An arginine projects from a helix of the target, a ribosome hibernation-promoting factor (HPF/YfiA family) from Gammaproteobacteria, beside a patch of hydrophobic side chains and an exposed strand edge. The binder is a nanobody whose CDR3 loop pairs with that strand. All structures and binding outcomes here come from computer prediction, not measurement.

Target sequence: MDVTDALRDYVGEKLSRLERHFDKITNVQVIMEVEKLKQKIEATLRIAGGEIVANAEHEDMYAAIDLLIDKLDRQ

Starting nanobody: QVQLVESGGGLVQPGGSLRLSCAASGSVSVFYSMGWYRQAPGEQRESVASMLDSGRANYADSVKGRFTISRDNAKNTVALQMNSLKPEDTAVYYCHAIDISGFIRISYWGQGTQVTVSS

Structure prediction before any mutation:
């Protein structure tokens, strides 16, 4: 499995578990930046009431994804 | 984990040439875009050249006619041939690549390689 496909699958699974917290997600965009010790992620979710944007960073991309999901979960 | 590794930087006299190379490690598909950015001290990082997987290249105006980008899609490598170098080309040069999978767009950055053009 390609590294990018694995990241897509991981994010997708995490977001699907959050779906009941938001009123009809119609579009998802995720932008990642990978540097040496800095992994950045930003998600934009389109919902019935507008857009939700969250971002996170960590030394490890999977940890950055988990932080992002936690931020989304608290909204 | 995907890593981009640059090579080919160094010290060269004005009018000289250098060839930068960048290779990707890790399990990754053909990048949508590969290219080069540069950053001089106290300056913002700027695009130098890029090439799509289709072979379409773009260049900054300041390097057109002097620099040539090429890539090998099968190996996920990109190179920058830099001719007629000037002191203002002095910078750290970063390999940059974009991968796309569904709703995810990922930018990868290398650690950079120093190019110094000085008499």
């Amino acid at each position: 499995m390609d590294v990018t496909d694995a990241l897509r699958d991981y994010v997708g699974e995490k977001l699907s578990r959050l779906e009941r917290h938001f009123d009809k997600i119609t579009n998802v965009q995720v932008i990642m930046e990978v540097e040496k010790l800095k992994q950045k992620i930003e998600a934009t979710l389109r919902i019935a009431g507008g857009e939700i944007v969250a971002n996170a960073e960590h030394e490890d991309m999977y940890a950055a994804i988990d932080l992002l999901i936690d931020k989304l979960d608290r909204q | 984990q995907v890593q981009l590794v640059e090579s080919g930087g160094g010290l060269v006299q004005p009018g000289g040439s250098l060839r930068l190379s960048c290779a990707a490690s890790g399990s990754v598909s053909v990048f949508y875009s590969m290219g080069w950015y540069r950053q001089a001290p106290g300056e913002q990082r700027e695009s130098v050249a890029s090439m799509l997987d289709s072979g379409r290249a773009n260049y900054a105006d300041s390097v057109k006619g002097r620099f040539t980008i090429s890539r090998d899609n099968a190996k996920n490598t990109v190179a920058l041939q830099m001719n007629s170098l000037k002191p203002e080309d002095t910078a750290v040069y970063y390999c940059h690549a974009i991968d796309i999978s569904g709703f995810i767009r990922i930018s990868y950055w290398g650690q950079g390689t120093q190019v110094t053009v000085s008499s």

Numbering is sequential along each chain, not by an antibody scheme. Mutations are always in the binder, and each variant is compared with the parent sequence, the best design so far.

Problem: Binder Ser107 makes backbone hydrogen bonds with target Met32 and Val34 and touches Glu33. Binder Tyr108 hydrogen-bonds to target Thr4 and rests on Val34. What does Ser107His + Tyr108Ile do?

Solution: Predicted binding is improved, and this becomes the parent sequence. His107 keeps the serine's contacts and Ile108 stays on Val34, but the bond from 108 to Thr4 disappears, as does a salt bridge between binder Arg45 and target Glu35. The contacts do not explain the gain, and neither mutation can take sole credit.

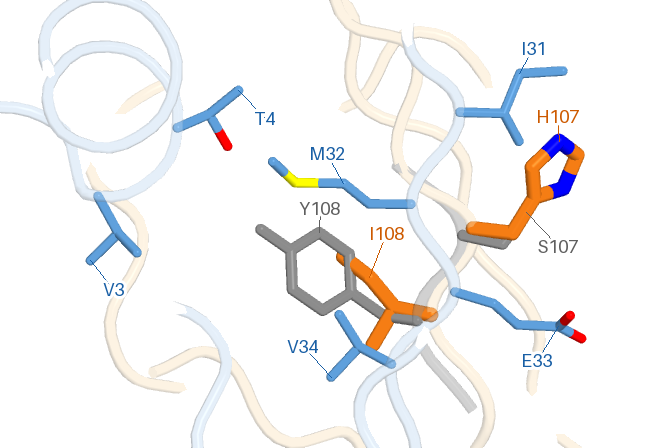
Ser107His + Tyr108Ile near target Thr4, Met32, Glu33 and Val34, with old side chains gray, new ones orange and target residues blue. Each close-up shows one of several predicted models, with close polar atoms joined by dashes; the text goes by what most predictions agree on, which may be fewer bonds.

Problem: Ile108 lies against target Val34. How does Ile108Val fare?

Solution: Predicted binding is essentially unchanged, so isoleucine stays. Valine reaches Val34 too, suggesting that the extra carbon matters little.

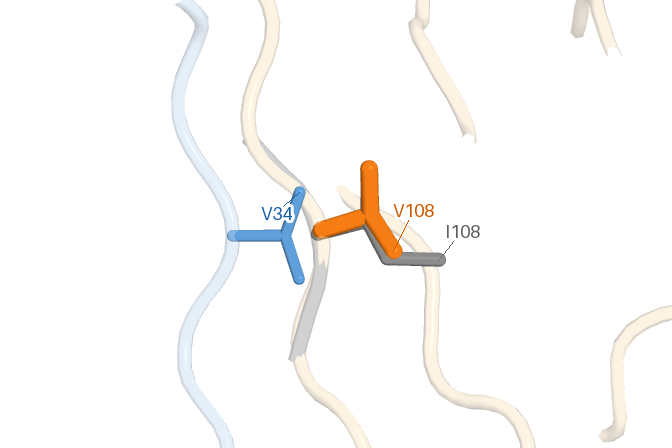
Ile108Val beside target Val34.

Problem: Gly102 grazes target Arg8, the helix arginine, while Ile106 sits on target Thr4 and Met32. What follows from Gly102Ala + Ile106His?

Solution: Computed binding goes down sharply, and the nanobody cannot be placed reliably. A polar ring may suit the Met32 surface poorly, or the loop may need glycine's flexibility; this pair cannot separate the two.

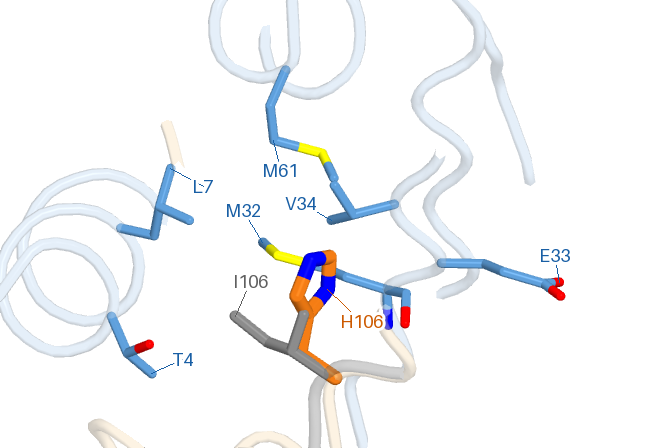
Ile106His, overlaid on the parent's pose, near target Thr4, Leu7 and Met32.

Problem: His107 bonds to the target strand through its backbone and touches Glu33. What is the effect of His107Tyr?

Solution: Predicted affinity holds about level, and histidine is retained. Tyrosine keeps these contacts and adds target Ile31. The backbone probably does most of the work here.

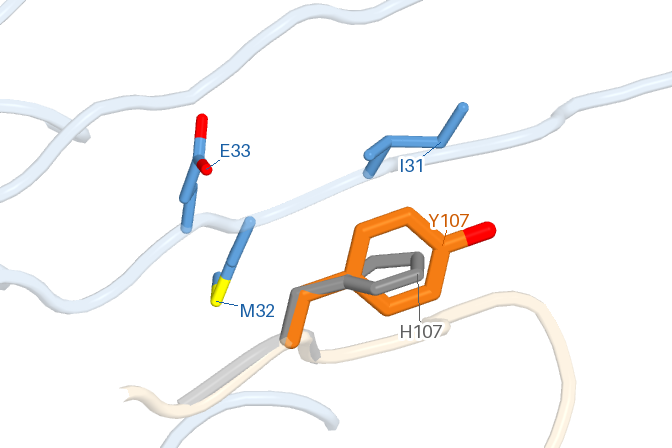
His107Tyr beside target Ile31, Met32 and Glu33.

Problem: Binder Val28, in CDR1, only brushes target Asp2. Phe103 nestles among target Arg8, Val11, Gly12, Val28 and Val30, with a backbone bond to Val30. What happens with Val28Lys + Phe103Gln?

Solution: Predicted binding is weaker. Lys28 makes a backbone hydrogen bond to Asp2, and nearby contacts rearrange. Gln103 keeps the backbone bond but packs only against target Val28. Losing the ring from this hydrophobic patch is a likely cause, though the lysine may contribute.

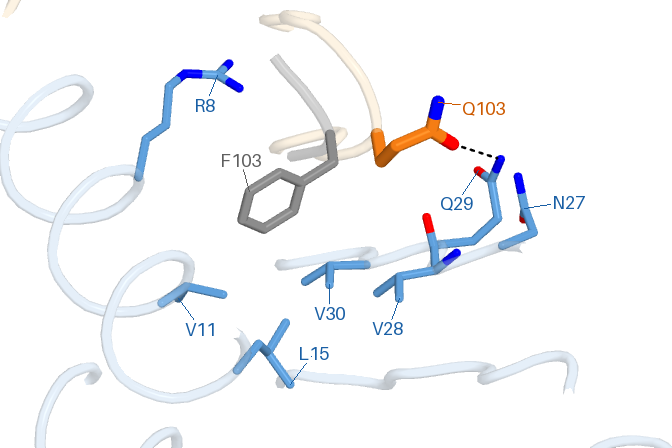
Phe103Gln near target Arg8, Val11, Val28 and Val30.

Problem: Next to Phe103 and its hydrophobic patch, Ile104 touches target Arg8, Val11, Val30 and Met32. What does Phe103Asp + Ile104Val do?

Solution: Predicted affinity decreases greatly. Asp103 retains only the backbone bond to Val30, and Val104 no longer reaches Val11. Together they probably leave too much nonpolar surface uncovered, with a charge next to it.

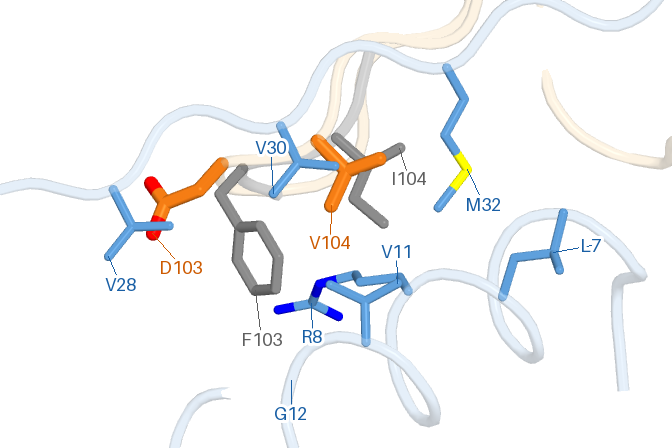
Phe103Asp + Ile104Val near target Arg8, Val11, Val30 and Met32.

Problem: Gly26 has no lasting target contact. Asp99 touches and hydrogen-bonds to target Thr4, close to the like charge of target Asp2. How does Gly26Pro + Asp99Asn compare?

Solution: Computed binding is about the same, and the parent stays. Pro26 makes no steady contact either, while Asn99 keeps Thr4 and removes the charge clash. That relief may be small, or the proline may offset it.

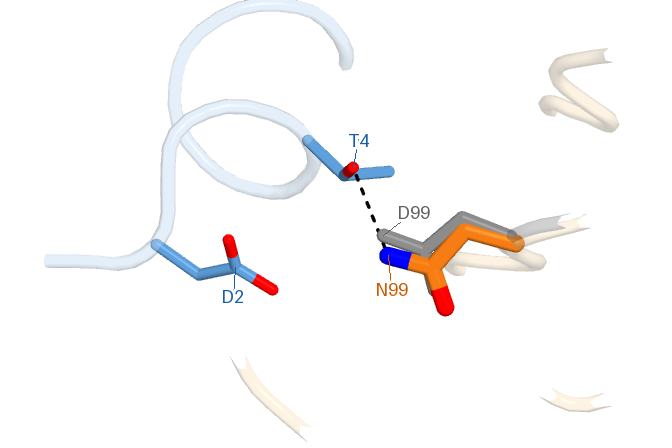
Asp99Asn beside target Asp2 and Thr4.

Problem: Gly102 lies just within reach of target Arg8, and Arg105 makes backbone bonds with target Val30 and Met32. What comes of Gly102Asp + Arg105Tyr?

Solution: Predicted binding is greatly reduced. Asp102 finds no steady partner, while Tyr105 keeps the backbone bonds and adds target Gln29 and Ile31. Binder Asp99 leaves Thr4 for a salt bridge with Arg8, hinting that the loop is disturbed, though either mutation could be responsible.

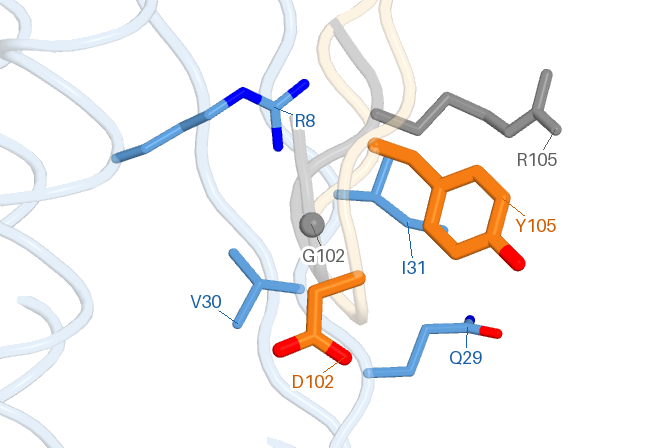
Gly102Asp + Arg105Tyr near target Arg8, Gln29, Val30 and Ile31.

Problem: Phe103 sits between the target's helix and strand, spanning Val11 and Val30. What does Phe103Trp do?

Solution: Computed binding goes down. Tryptophan keeps phenylalanine's contacts and reaches target Leu15, but binder Gln111 loses target Lys36. The larger ring may fit awkwardly beside Ile104 and shift the binder.

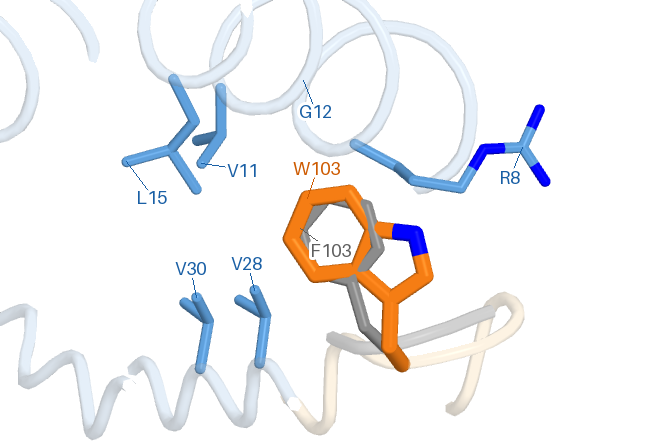
Phe103Trp among target Arg8, Val11, Gly12, Leu15, Val28 and Val30.

Problem: Gly26 has no regular partner, and Ile108 touches target Val34. What is the result of Gly26Ile + Ile108Val?

Solution: Predicted affinity decreases. Val108 still meets Val34 and Ile26 makes no steady contact, but binder Ser29 loses a hydrogen bond to target Asp2. Since Ile108Val alone is neutral, Gly26Ile is the likelier cause, perhaps by reshaping CDR1.

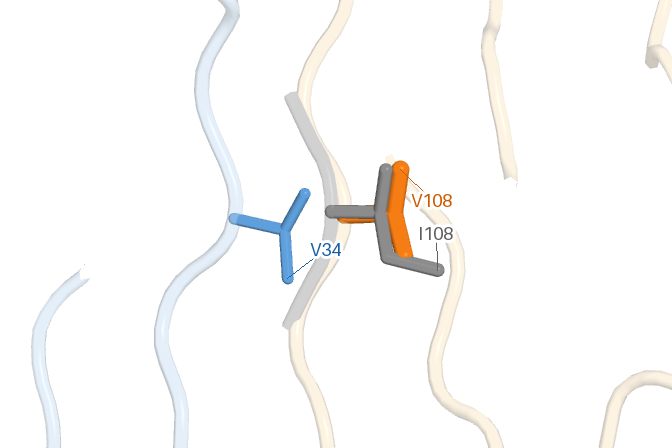
Ile108Val against target Val34.

Problem: Ile104 is tucked against target Arg8, Val11, Val30 and Met32. How does Ile104Asp fare?

Solution: Predicted binding is far weaker, and no dependable arrangement of the complex emerges. Burying a carboxylate among valines and methionine probably costs more than the nearby Arg8 can repay.

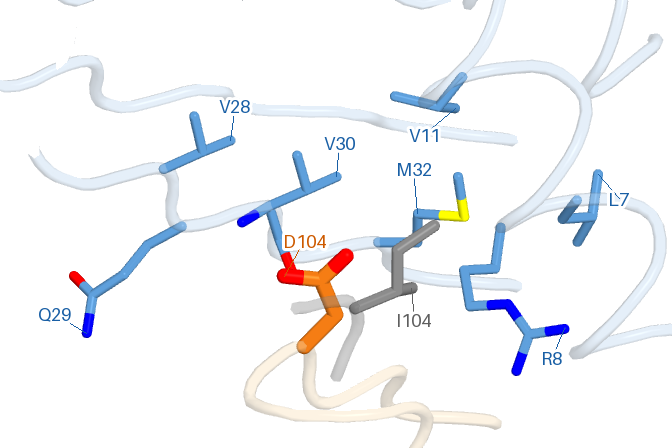
Ile104Asp, overlaid on the parent's pose, near target Arg8, Val11, Val30 and Met32.

Problem: Phe103 and Ile104 share target Arg8, Val11 and Val30. What happens with Phe103Trp + Ile104Leu?

Solution: Predicted binding is roughly unchanged, so the parent is kept. Trp103 loses target Val28 and the backbone bond to Val30, while Leu104 trades Val11 for target Leu7. Because tryptophan alone lowers predicted binding, leucine seems to compensate, perhaps by making room for the ring.

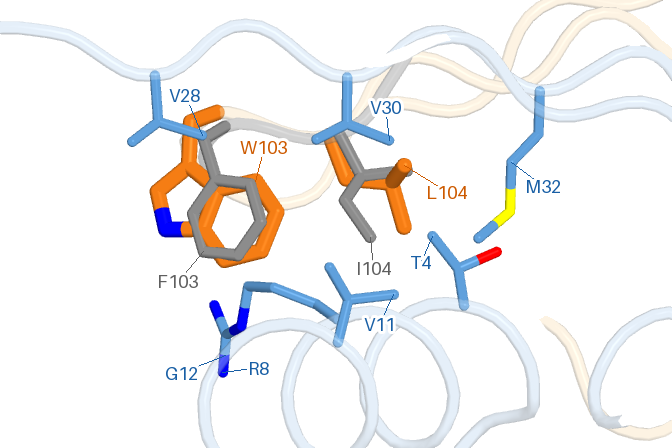
Phe103Trp + Ile104Leu near target Arg8, Val11, Val30 and Met32.

Problem: Gly26 makes no consistent contact, and Arg105 holds target Val30 and Met32 through its backbone. What does Gly26Ala + Arg105Tyr do?

Solution: Predicted binding is reduced. Ala26 gains no steady contact, while Tyr105 keeps the backbone bonds and touches target Gln29. Both variants with Tyr105 lose ground, which casts suspicion on it, but it is never tried alone and the contacts show no clear cause.

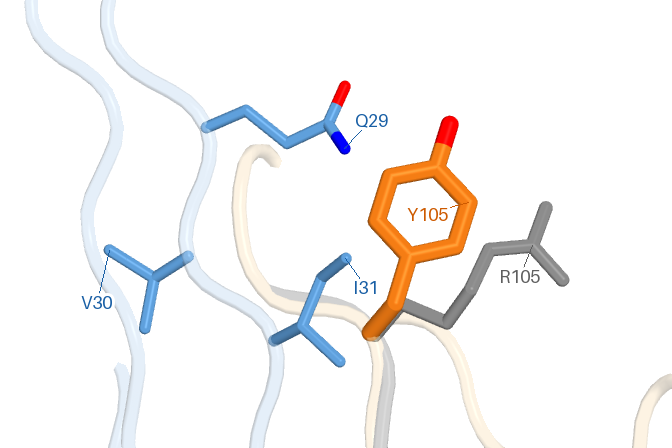
Arg105Tyr beside target Gln29, Val30 and Ile31.

Problem: Asp99 holds target Thr4 and sits near target Asp2. What is the effect of Asp99Arg?

Solution: Predicted affinity increases, and this becomes the parent sequence. Arg99 keeps Thr4 and forms salt bridges with target Asp2 and Asp5, although binder Ser101 slips off Thr4. Given the level result with Asn99, adding attraction seems to matter more than merely removing repulsion.

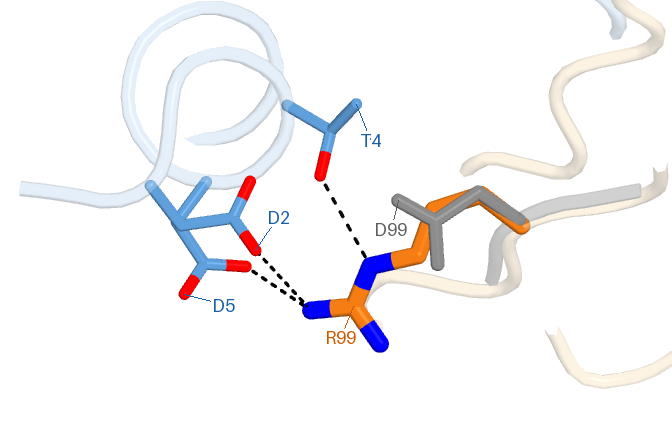
Asp99Arg near target Asp2, Thr4 and Asp5.

Problem: In the new parent, Ile108 still rests on target Val34. How does Ile108Thr compare?

Solution: Computed binding goes down. Threonine still touches Val34, but binder Arg99 loses its hydrogen bond to target Thr4, while Ser101 touches Thr4 again. The similarly sized valine is tolerated in the earlier parent, so polarity is the likely problem.

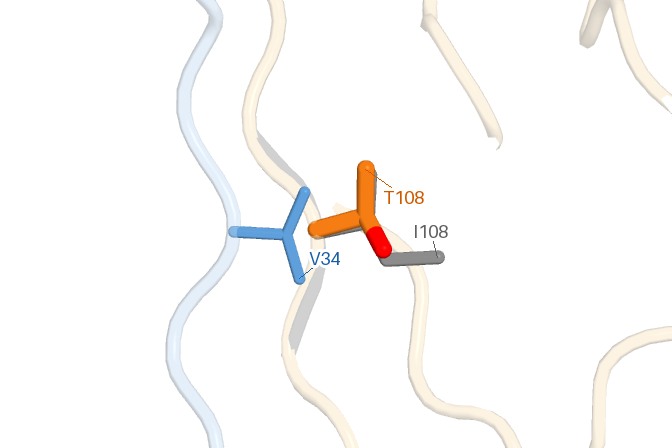
Ile108Thr beside target Val34.

Problem: Gly102 only skims target Arg8. What does Gly102Ile do?

Solution: Predicted binding is weaker, even though isoleucine now packs against Arg8. The loop may need glycine's backbone freedom here, which would also fit the losses in the variants carrying Ala102 and Asp102.

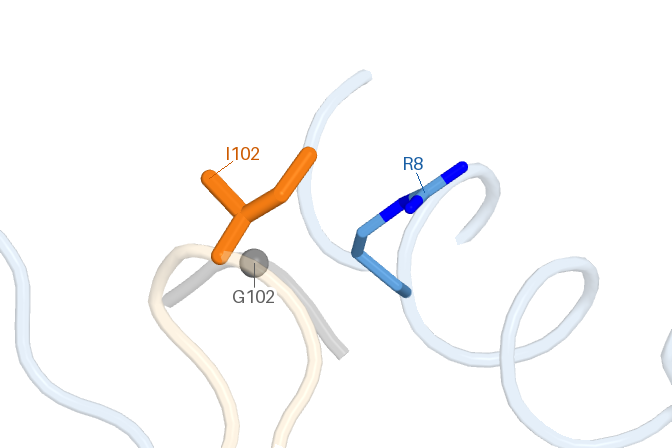
Gly102Ile beside target Arg8.

The best design overall carries Asp99Arg + Ser107His + Tyr108Ile. Its predicted binding is much stronger than that of the starting nanobody, and its interface is modelled with confidence.

Final sequence: QVQLVESGGGLVQPGGSLRLSCAASGSVSVFYSMGWYRQAPGEQRESVASMLDSGRANYADSVKGRFTISRDNAKNTVALQMNSLKPEDTAVYYCHAIRISGFIRIHIWGQGTQVTVSS

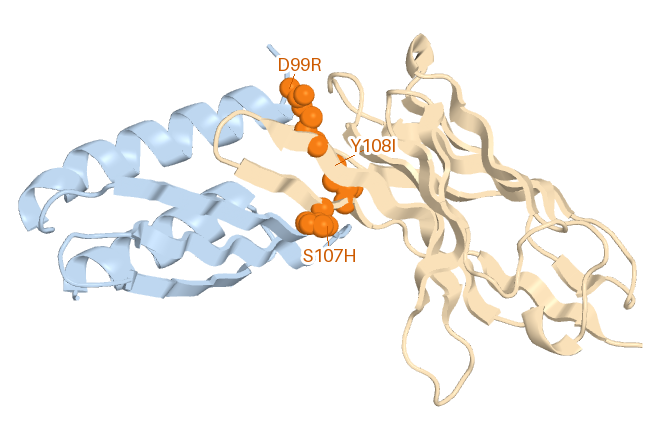
The final complex, with the target pale blue, the binder pale orange and the side chains that differ from the start as orange spheres.

For this target, the predictions favor a CDR3 that pairs its backbone with target Val30, Met32 and Val34 through binder positions 103, 105, 107 and 109, and covers the neighboring surface with hydrophobic side chains. Phe103 and Ile104 suit the patch around target Arg8, Val11 and Val30, with tryptophan plus leucine a comparable pair. Position 108 prefers isoleucine or valine against target Val34, and 107 accepts histidine or tyrosine. Arginine at 99 complements target Asp2 and Asp5.

The predictions argue against polar or acidic side chains at 103, aspartate at 104, threonine at 108 and replacing Gly102. Keeping Gly26, Arg105 and Ile106 is the cautious choice, since they are only changed alongside other residues. Extra contacts alone, as Trp103 and Ile102 show, do not ensure stronger predicted binding.